Client: The target is a DUF1844 domain-containing protein from the FCB group of bacteria, possibly just one domain of it. Its sequence: MAEETLSNEQQTELLFMQLVMMFQGMAMQQLGKVMNPMTQKVERDLGQAKNFIDLLSMLEAKTKGNLTDNEEKLLQQSLFDLRMNYVDEMKKADSPEESSESAENAEPKAPADTEETTESETTEGEDSAS
The starting design is an 86-residue minibinder: SKKEKKFKKKIRKYVKKELKKLKKKIKKGKISEEEKLEIIYKILEKLTEMAKDVNPFILMNLYYAKQFFKKNPDLALRYLEILPKQ

The predicted pose of the binder on its target:
């Protein structure tokens, strides 16, 4: 019974991990690398990706000297991966021909279980707008 | 909420059982780092499926954990050790 309850330290560690993973996930979504599981769409906004990366960088600075080894490793690994991906995506944006290749990955080539009913036929249903 | 409490009780049993099995294999040296990551990924995948009708935040956290822990099994094990105690 007592083992069902997290200590304050364990609660803080779990919340920290969840926060970092959530912001990394949001950043990866805006880098076009991860589909949003709620909308099942791939988005790409490098400005928003940078905002999430900057948020995690600020978190690193504000928490310096106050993290467990696991928390620090998680955050450092997250920032390293995000910064590498951000640089790669910025290079694609600076080279229009390479950016075109990246844009081919903007639409999820979802497996059969994702059901791509919203692809482009919904625009045909927008009758009177034109 | 009642759904969240039932879900947490379910994952507590499931994760404890699966981690016990995994730690046994690690102790006996029967598992590579790749096999360890595969087992962890399958655990996270199962948890994500169990969460889809419970709470969107829980589902999103598990989805992002599944994407994040492709590299570091020790961090993933730590996450799985403390998650069920919530």
């Amino acid at each position: 019974m007592a083992e069902e309850t997290l200590s304050n330290e364990q609660q803080t560690e779990l919340l920290f991990m969840q926060l970092v993973m959530m912001f990394q996930g949001m950043a990866m979504q805006q880098l076009g690398k991860v589909m949003n599981p709620m909308t099942q769409k791939v988005e790409r906004d490098l400005g928003q990706a940078k905002n999430f990366i900057d948020l995690l960088s600020m978190l690193e600075a504000k928490t310096k000297g106050n993290l467990t080894d696991n928390e620090e490793k998680l955050l450092q690994q997250s920032l390293f991966d995000l910064r590498m991906n951000y640089v790669d995506e910025m290079k694609k944006a600076d080279s229009p021909e390479e950016s075109s290749e990246s844009a081919e990955n903007a639409e999820p080539k979802a497996p059969a279980d994702t059901e791509e009913t919203t692809e482009s036929e919904t625009t045909e249903g927008e009758d009177s707008a034109s | 909420s009642k759904k969240e409490k039932k879900f947490k009780k379910k994952i507590r049993k499931y994760v404890k059982k699966e981690l016990k099995k995994l730690k046994k294999k690690i102790k006996k040296g029967k598992i590579s780092e790749e096999e360890k990551l595969e087992i962890i990924y399958k655990i996270l995948e199962k948890l994500t499926e169990m969460a889809k009708d419970v709470n969107p935040f829980i589902l999103m956290n598990l989805y992002y954990a599944k994407q994040f822990f492709k590299k570091n099994p020790d961090l993933a094990l730590r996450y799985l050790e403390i998650l069920p105690k919530q």
How does it sit on the target?

Consultant: Mostly through its third and fourth helices. On helix 3, binder residues M60 and Y63 cover the target's loop at V34, P37 and M38, while Y64, A65, F68 and F69 lie against a greasy helical surface centered on the target's M21. K71, near that helix's end, forms a salt bridge with the target's D81. On helix 4, Y79 and I82 reach the target's L14, and R78 pairs with its E13. Both the structures and the binding effects we discuss are computed, so however plausible they sound, they remain predictions and not measurements.

Client: Start with K71E and K85V together, at the far ends of helices 3 and 4. Do they make this binder a better binder?

Consultant: No, a worse one, by prediction. K71 loses its salt bridge with the target's D81, and E71 finds no steady partner. A likely reason is charge: glutamate and D81 are both negative. V85 still touches the target's L6, as K85 does. The two mutations come together, so the loss can't be pinned on either alone. The parent sequence stays as it is.

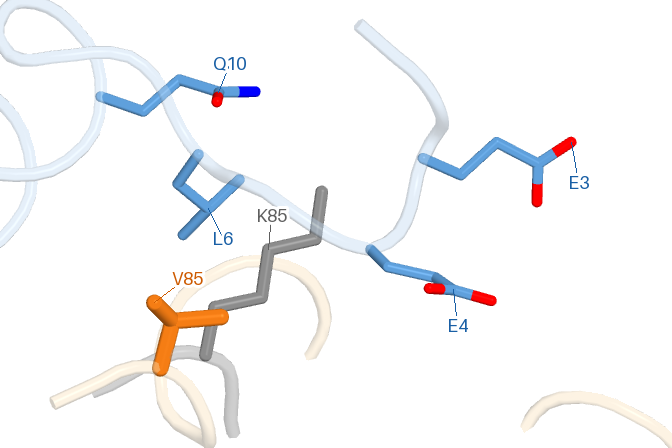
Close-up of K85V, with the old side chain in gray, the new one in orange and the target's E3, E4, L6 and Q10 in blue. These views use one predicted model apiece and draw its polar contacts as dashes; a bond that most other predictions lack is treated as absent in the text.

Client: Briefly: Y79W, on helix 4, and binding?

Consultant: Impairs it, the model predicts. Y79 rests on the target's L14, M17 and M21; W79 keeps the two methionines but loses L14. Nearby, N61 lets go of the target's Q18, and F68 and F69 each drop a contact. Perhaps the larger tryptophan side chain fits less well here. The parent keeps Y79.

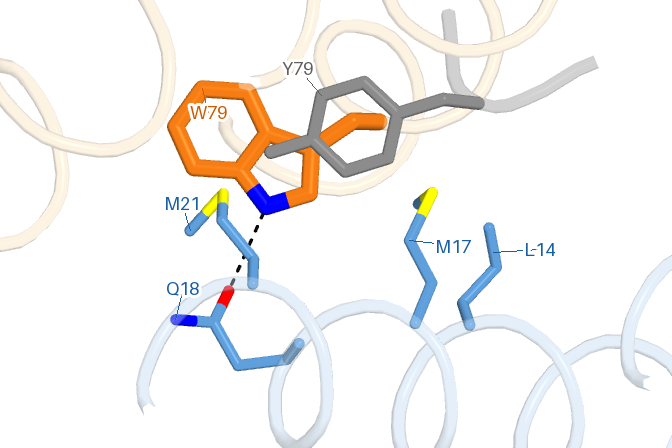
Close-up of Y79W beside the target's L14, M17, Q18 and M21.

Client: Take Y63F, on helix 3 over the target's loop. Is that variant a stronger or weaker binder than the parent sequence?

Consultant: Weaker, according to the predictions. Y63 touches the target's V34 and P37 and also hydrogen-bonds to the backbone of M35. F63 keeps both greasy contacts but loses that bond, as expected when the hydroxyl is removed. The polar contact probably matters, then, even in a mostly greasy patch. The mutation is not carried forward.

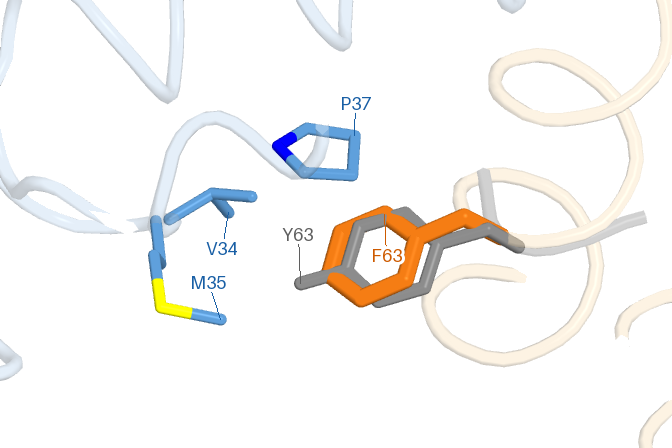
Close-up of Y63F beside the target's V34, M35 and P37.

Client: I'm wondering whether N72F, in the loop after helix 3, makes this a weaker binder of the target.

Consultant: Not weaker; stronger, in fact, as modelled. N72 only grazes the target's K73 and Q77, whereas F72 settles against Q77 and D81. The neighboring D74 also picks up a salt bridge with the target's K73, although F69 and L75 each lose a contact. The benefit plausibly comes from a larger side chain covering more surface at the rim. F72 joins the parent sequence.

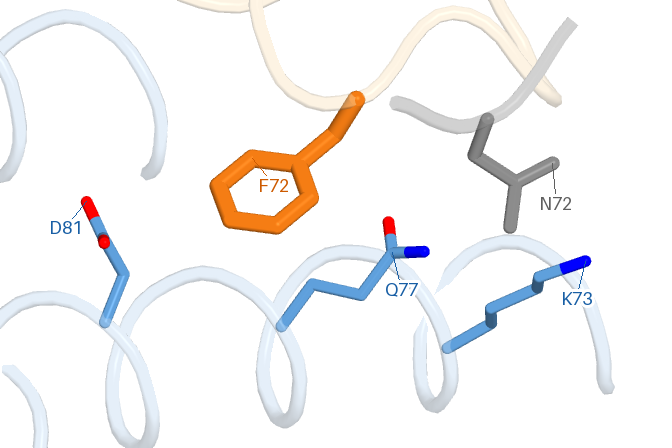
Close-up of N72F beside the target's K73, Q77 and D81.

Client: With F72 in place, back to position 63. Does the binder bind the target better with Y63W?

Consultant: No, worse, on the computed evidence. W63 keeps the target's P37 but loses both V34 and the hydrogen bond to M35's backbone. Like phenylalanine, tryptophan lacks tyrosine's hydroxyl, and the extra ring doesn't seem to make up for it. I82 gains the target's L6, which isn't enough to rescue the variant. Y63 stays in the parent.

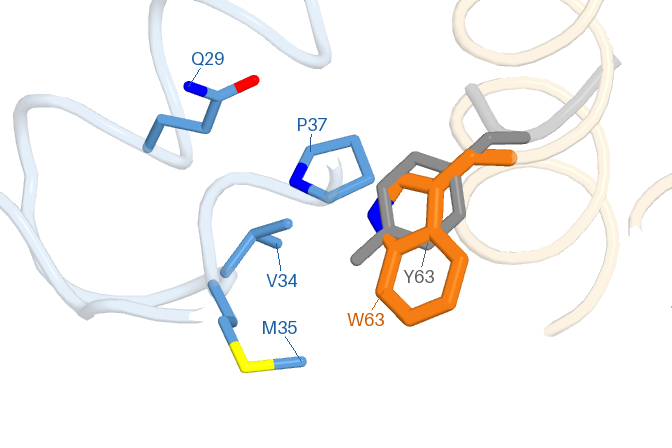
Close-up of Y63W beside the target's Q29, V34, M35 and P37.

Client: Next, L59Y and N61Q together, both on helix 3. Do they make this binder a better binder?

Consultant: Yes, they're predicted to. L59 hardly reaches the target's M38, while Y59 lies against both P37 and M38. N61 has only slight contact with the target's Q18 and M22, and the longer Q61 makes firm contact with both. Greater reach is a reasonable explanation, but the predictions don't separate the two contributions. Both mutations enter the parent sequence.

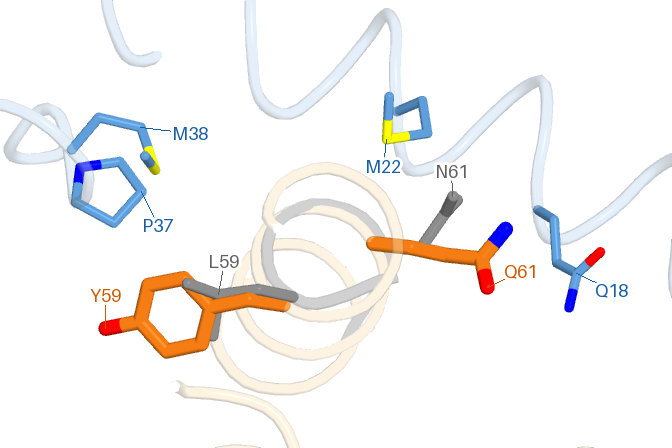
Close-up of N61Q and L59Y beside the target's Q18, M22, P37 and M38.

Client: Briefly: F69W on helix 3 plus Q86V in the tail, and binding?

Consultant: Impairs it badly, in the model's estimate. F69 touches the target's M17 and M21, but W69 keeps only M21. V86 holds on to L14 just as Q86 does. Elsewhere, F72 loses D81 and K85 loses E4. The contacts point more toward position 69, but this pair can't settle which mutation is responsible. The parent is unchanged.

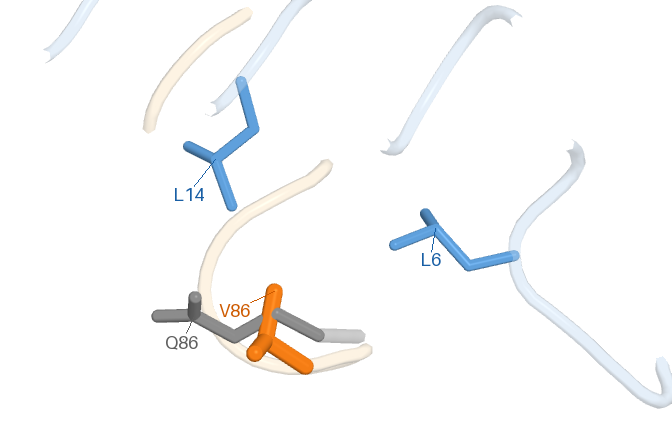
Close-up of Q86V, with the old binder laid onto the new pose, beside the target's L6 and L14.

Client: Now Q61S and F69M, both on helix 3. Is that variant a stronger or weaker binder than the parent sequence?

Consultant: Weaker, and by a large predicted margin. S61 is shorter and loses its firm hold on the target's Q18 and M22. M69 keeps M21 but gives up M17, the same contact lost with tryptophan there. Some neighbors gain contacts, yet F68 loses M21 and F72 loses D81. The blame can't be divided between the two. Q61 and F69 both remain.

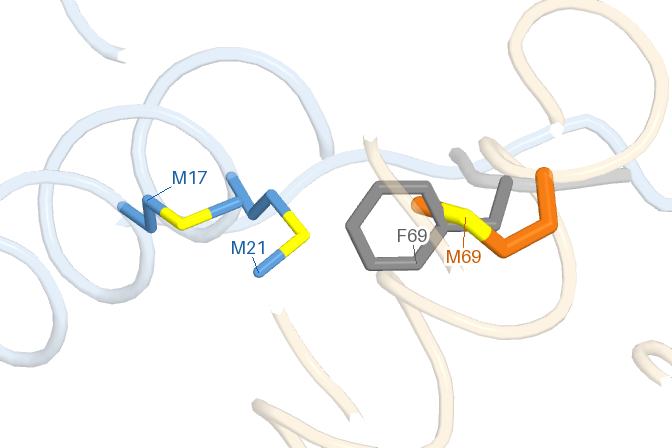
Close-up of F69M beside the target's M17 and M21.

Client: I'd like to know whether I40L on helix 2 and I82L on helix 4, taken together, make this a weaker binder.

Consultant: Not weaker; the pair is predicted to be stronger. Position 40 has no steady target contact before or after. I82 touches the target's L6, E13 and L14, and L82 keeps all three while adding Q10. Q61 also gains a hydrogen bond to Q18. The added contact at 82 may help, but I40L could contribute in ways the contacts don't show. Both leucines are carried forward.

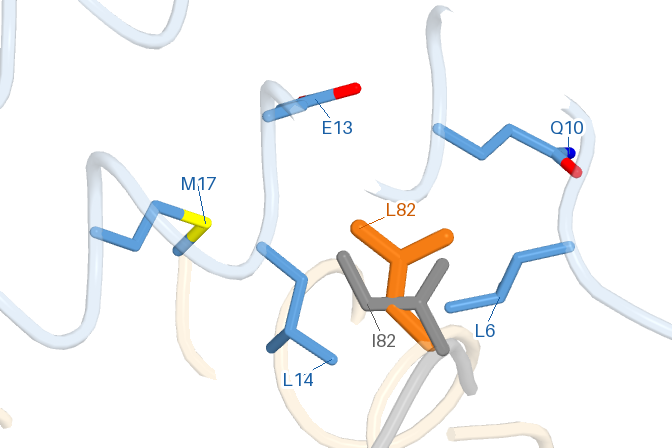
Close-up of I82L beside the target's L6, Q10, E13, L14 and M17.

Client: Does the binder bind the target better with D74E, in the loop after helix 3?

Consultant: No, much worse, by prediction. D74 holds a salt bridge with the target's K73. E74 carries the same charge on a longer side chain, yet it loses K73 and hydrogen-bonds to Q77 instead. Q61 also loses its contacts with Q18. Length seems to matter here as well as charge, though the size of the drop isn't fully explained by these contacts. D74 stays.

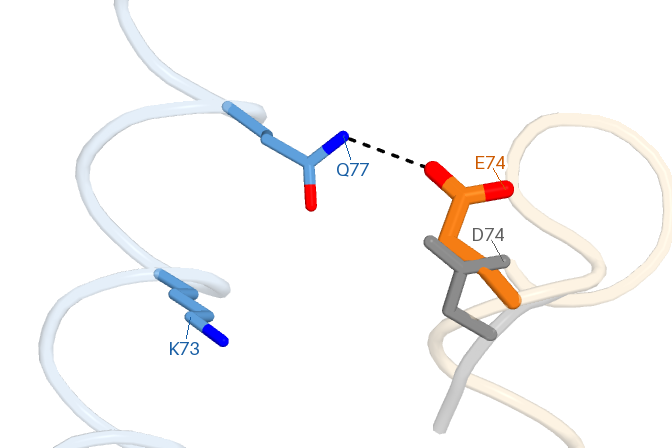
Close-up of D74E beside the target's K73 and Q77.

Client: Position 71 again, this time with K71R. Does it make this binder a better binder?

Consultant: No, it's predicted to be no different. K71 and R71 both form the salt bridge with the target's D81. Since both side chains are positively charged, that is easy to accept. With nothing gained, the parent keeps K71.

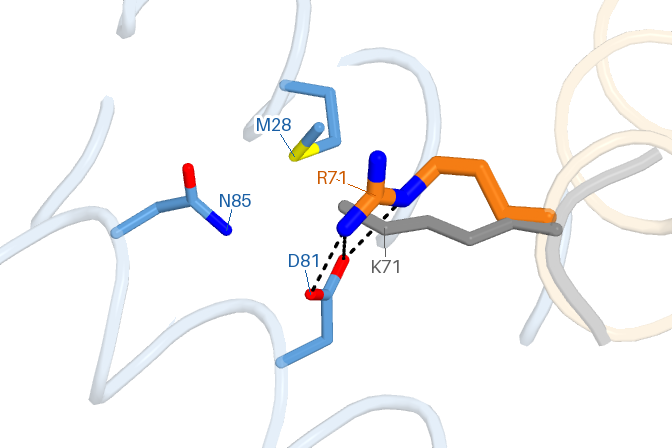
Close-up of K71R beside the target's M28, D81 and N85.

Client: Briefly: S32T, in the loop between helices 1 and 2, and binding?

Consultant: No real effect is expected. Neither S32 nor T32 has a steady contact with the target, and the two side chains are both small and polar. The parent sequence keeps its serine.

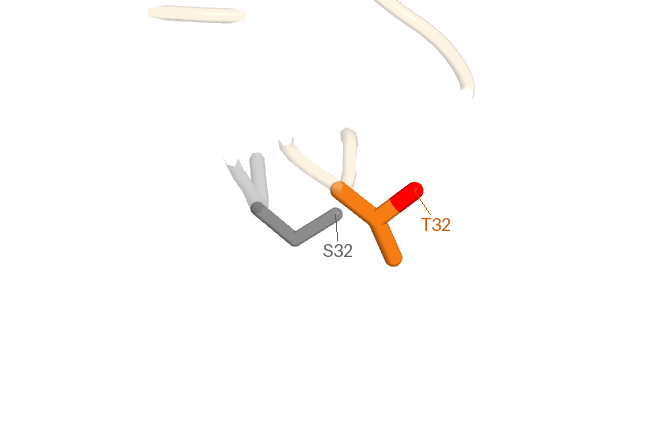
Close-up of S32T, where no target residue is close enough to be drawn.

Client: K16R is on helix 1, away from the interface. Is that variant a stronger or weaker binder than the parent sequence?

Consultant: Weaker, and far weaker in the predictions. That is hard to explain: neither K16 nor R16 steadily touches the target, and the charge is the same. The visible change is at a distance, where Y63 loses its hydrogen bond to M35's backbone. Why a swap at position 16 would cause that is unclear from the contacts. K16 stays.

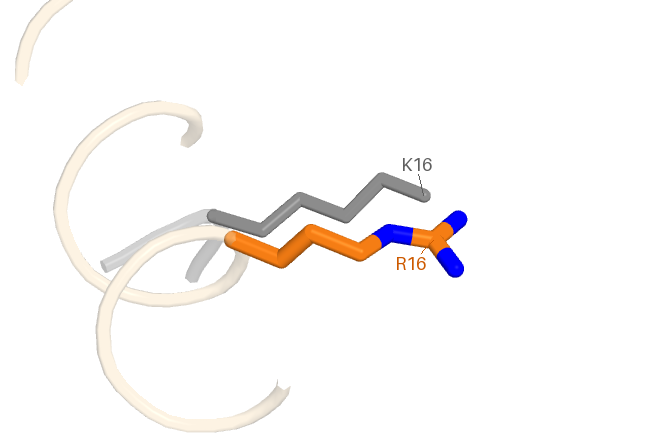
Close-up of K16R, with the old binder laid onto the new pose and no target residue close enough to be drawn.

Client: I'm curious whether Q61I, on helix 3, makes this a weaker binder of the target.

Consultant: Yes, a weaker binder, as modelled. Q61 hydrogen-bonds to the target's Q18 and touches both Q18 and M22. I61 keeps some contact with Q18 but loses the hydrogen bond and M22. Isoleucine has no polar group to offer Q18, which probably counts against it. Q61 remains in the parent.

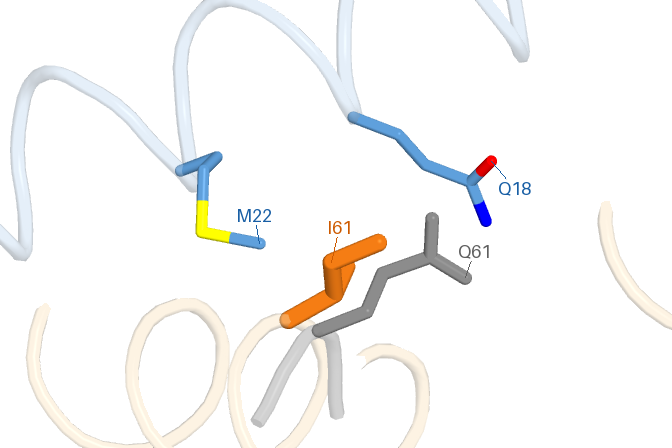
Close-up of Q61I beside the target's Q18 and M22.

Client: Does the binder bind the target better with R12L on helix 1 and M60R on helix 3?

Consultant: No, far worse, the predictions say. In the current parent, R12 no longer has a steady target contact, and L12 has none either. M60 covers the target's P37 and M38, while R60 scarcely meets them. Q61 loses Q18, and Y63 loses its bond to M35's backbone. A charged side chain seems poorly suited to that greasy spot, but the variant doesn't isolate M60R. Neither mutation is kept.

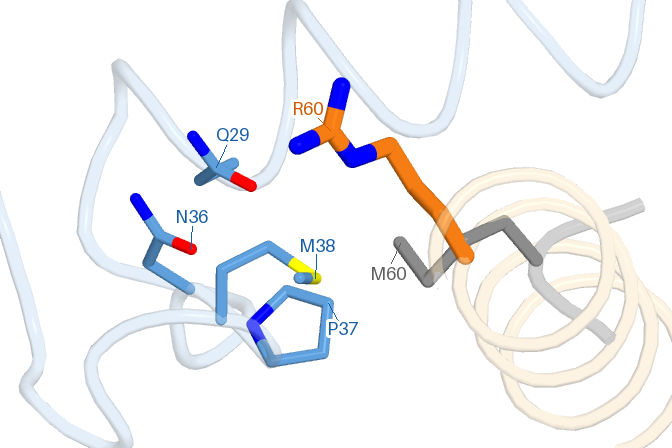
Close-up of M60R beside the target's Q29, N36, P37 and M38.

Client: And F72Y, in the loop after helix 3: does it make this binder a better binder?

Consultant: No, a worse one, by prediction. F72 lies against the target's Q77 and D81. Y72 hydrogen-bonds to both and still touches Q77, but K71 loses some of its contact with D81. The new polar contacts evidently don't pay off in the model, and the contacts alone don't say why. F72 stays.

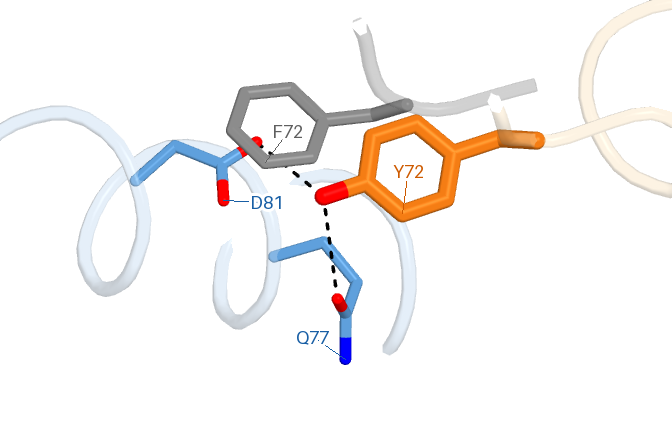
Close-up of F72Y, with the old binder laid onto the new pose, beside the target's Q77 and D81.

Client: So which sequence comes out best overall?

Consultant: The parent as it now stands, with L40, Y59, Q61, F72 and L82. It is predicted to bind far better than the starting design, and its modelled interface is confident. The full sequence: SKKEKKFKKKIRKYVKKELKKLKKKIKKGKISEEEKLEILYKILEKLTEMAKDVNPFIYMQLYYAKQFFKKFPDLALRYLELLPKQ

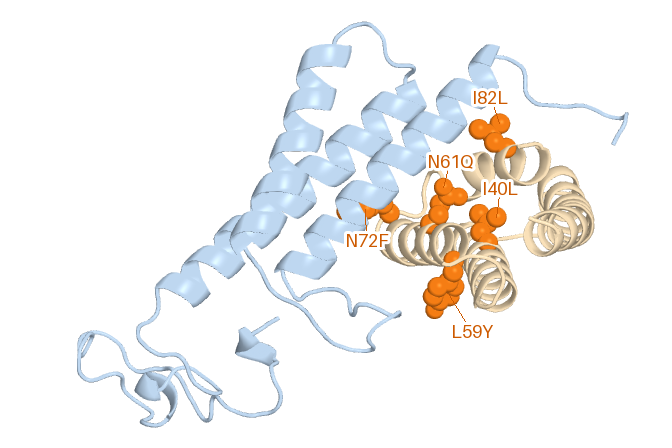
The whole final complex, with the target in pale blue, the binder in pale orange and the side chains that differ from the start as orange spheres.

Client: What does this target want from a binder?

Consultant: The predictions favor a greasy helix 3 with a few well-placed polar groups. Over the target's loop at V34 to M38, position 63 wants tyrosine: phenylalanine and tryptophan both lose the bond to M35's backbone and both score as weaker. Y59 and M60 cover P37 and M38 beside it. Arginine at 60 looks like something to avoid, though it was only tried alongside R12L.

Position 61 wants a side chain that is both long and polar, to meet the target's Q18 and M22. Isoleucine is worse there on its own, and serine is worse in a pair. Around M17 and M21, F69 and Y79 look best left alone. Tryptophan weakens the binder at 79, while the replacements at 69 were tried only in pairs.

At the rim, charge and length both count. Position 71 wants a positive charge facing D81, with lysine and arginine about equal; glutamate there belongs to a losing pair. Position 74 wants aspartate for K73, not the longer glutamate. Between them, position 72 favors phenylalanine over both asparagine and tyrosine. On helix 4, leucine at 82 suits the surface around L6, Q10 and L14, with its credit shared with I40L.

Finally, don't assume that positions away from the interface are free to change. S32T is neutral, but K16R is predicted to be very costly, for reasons the contacts don't reveal.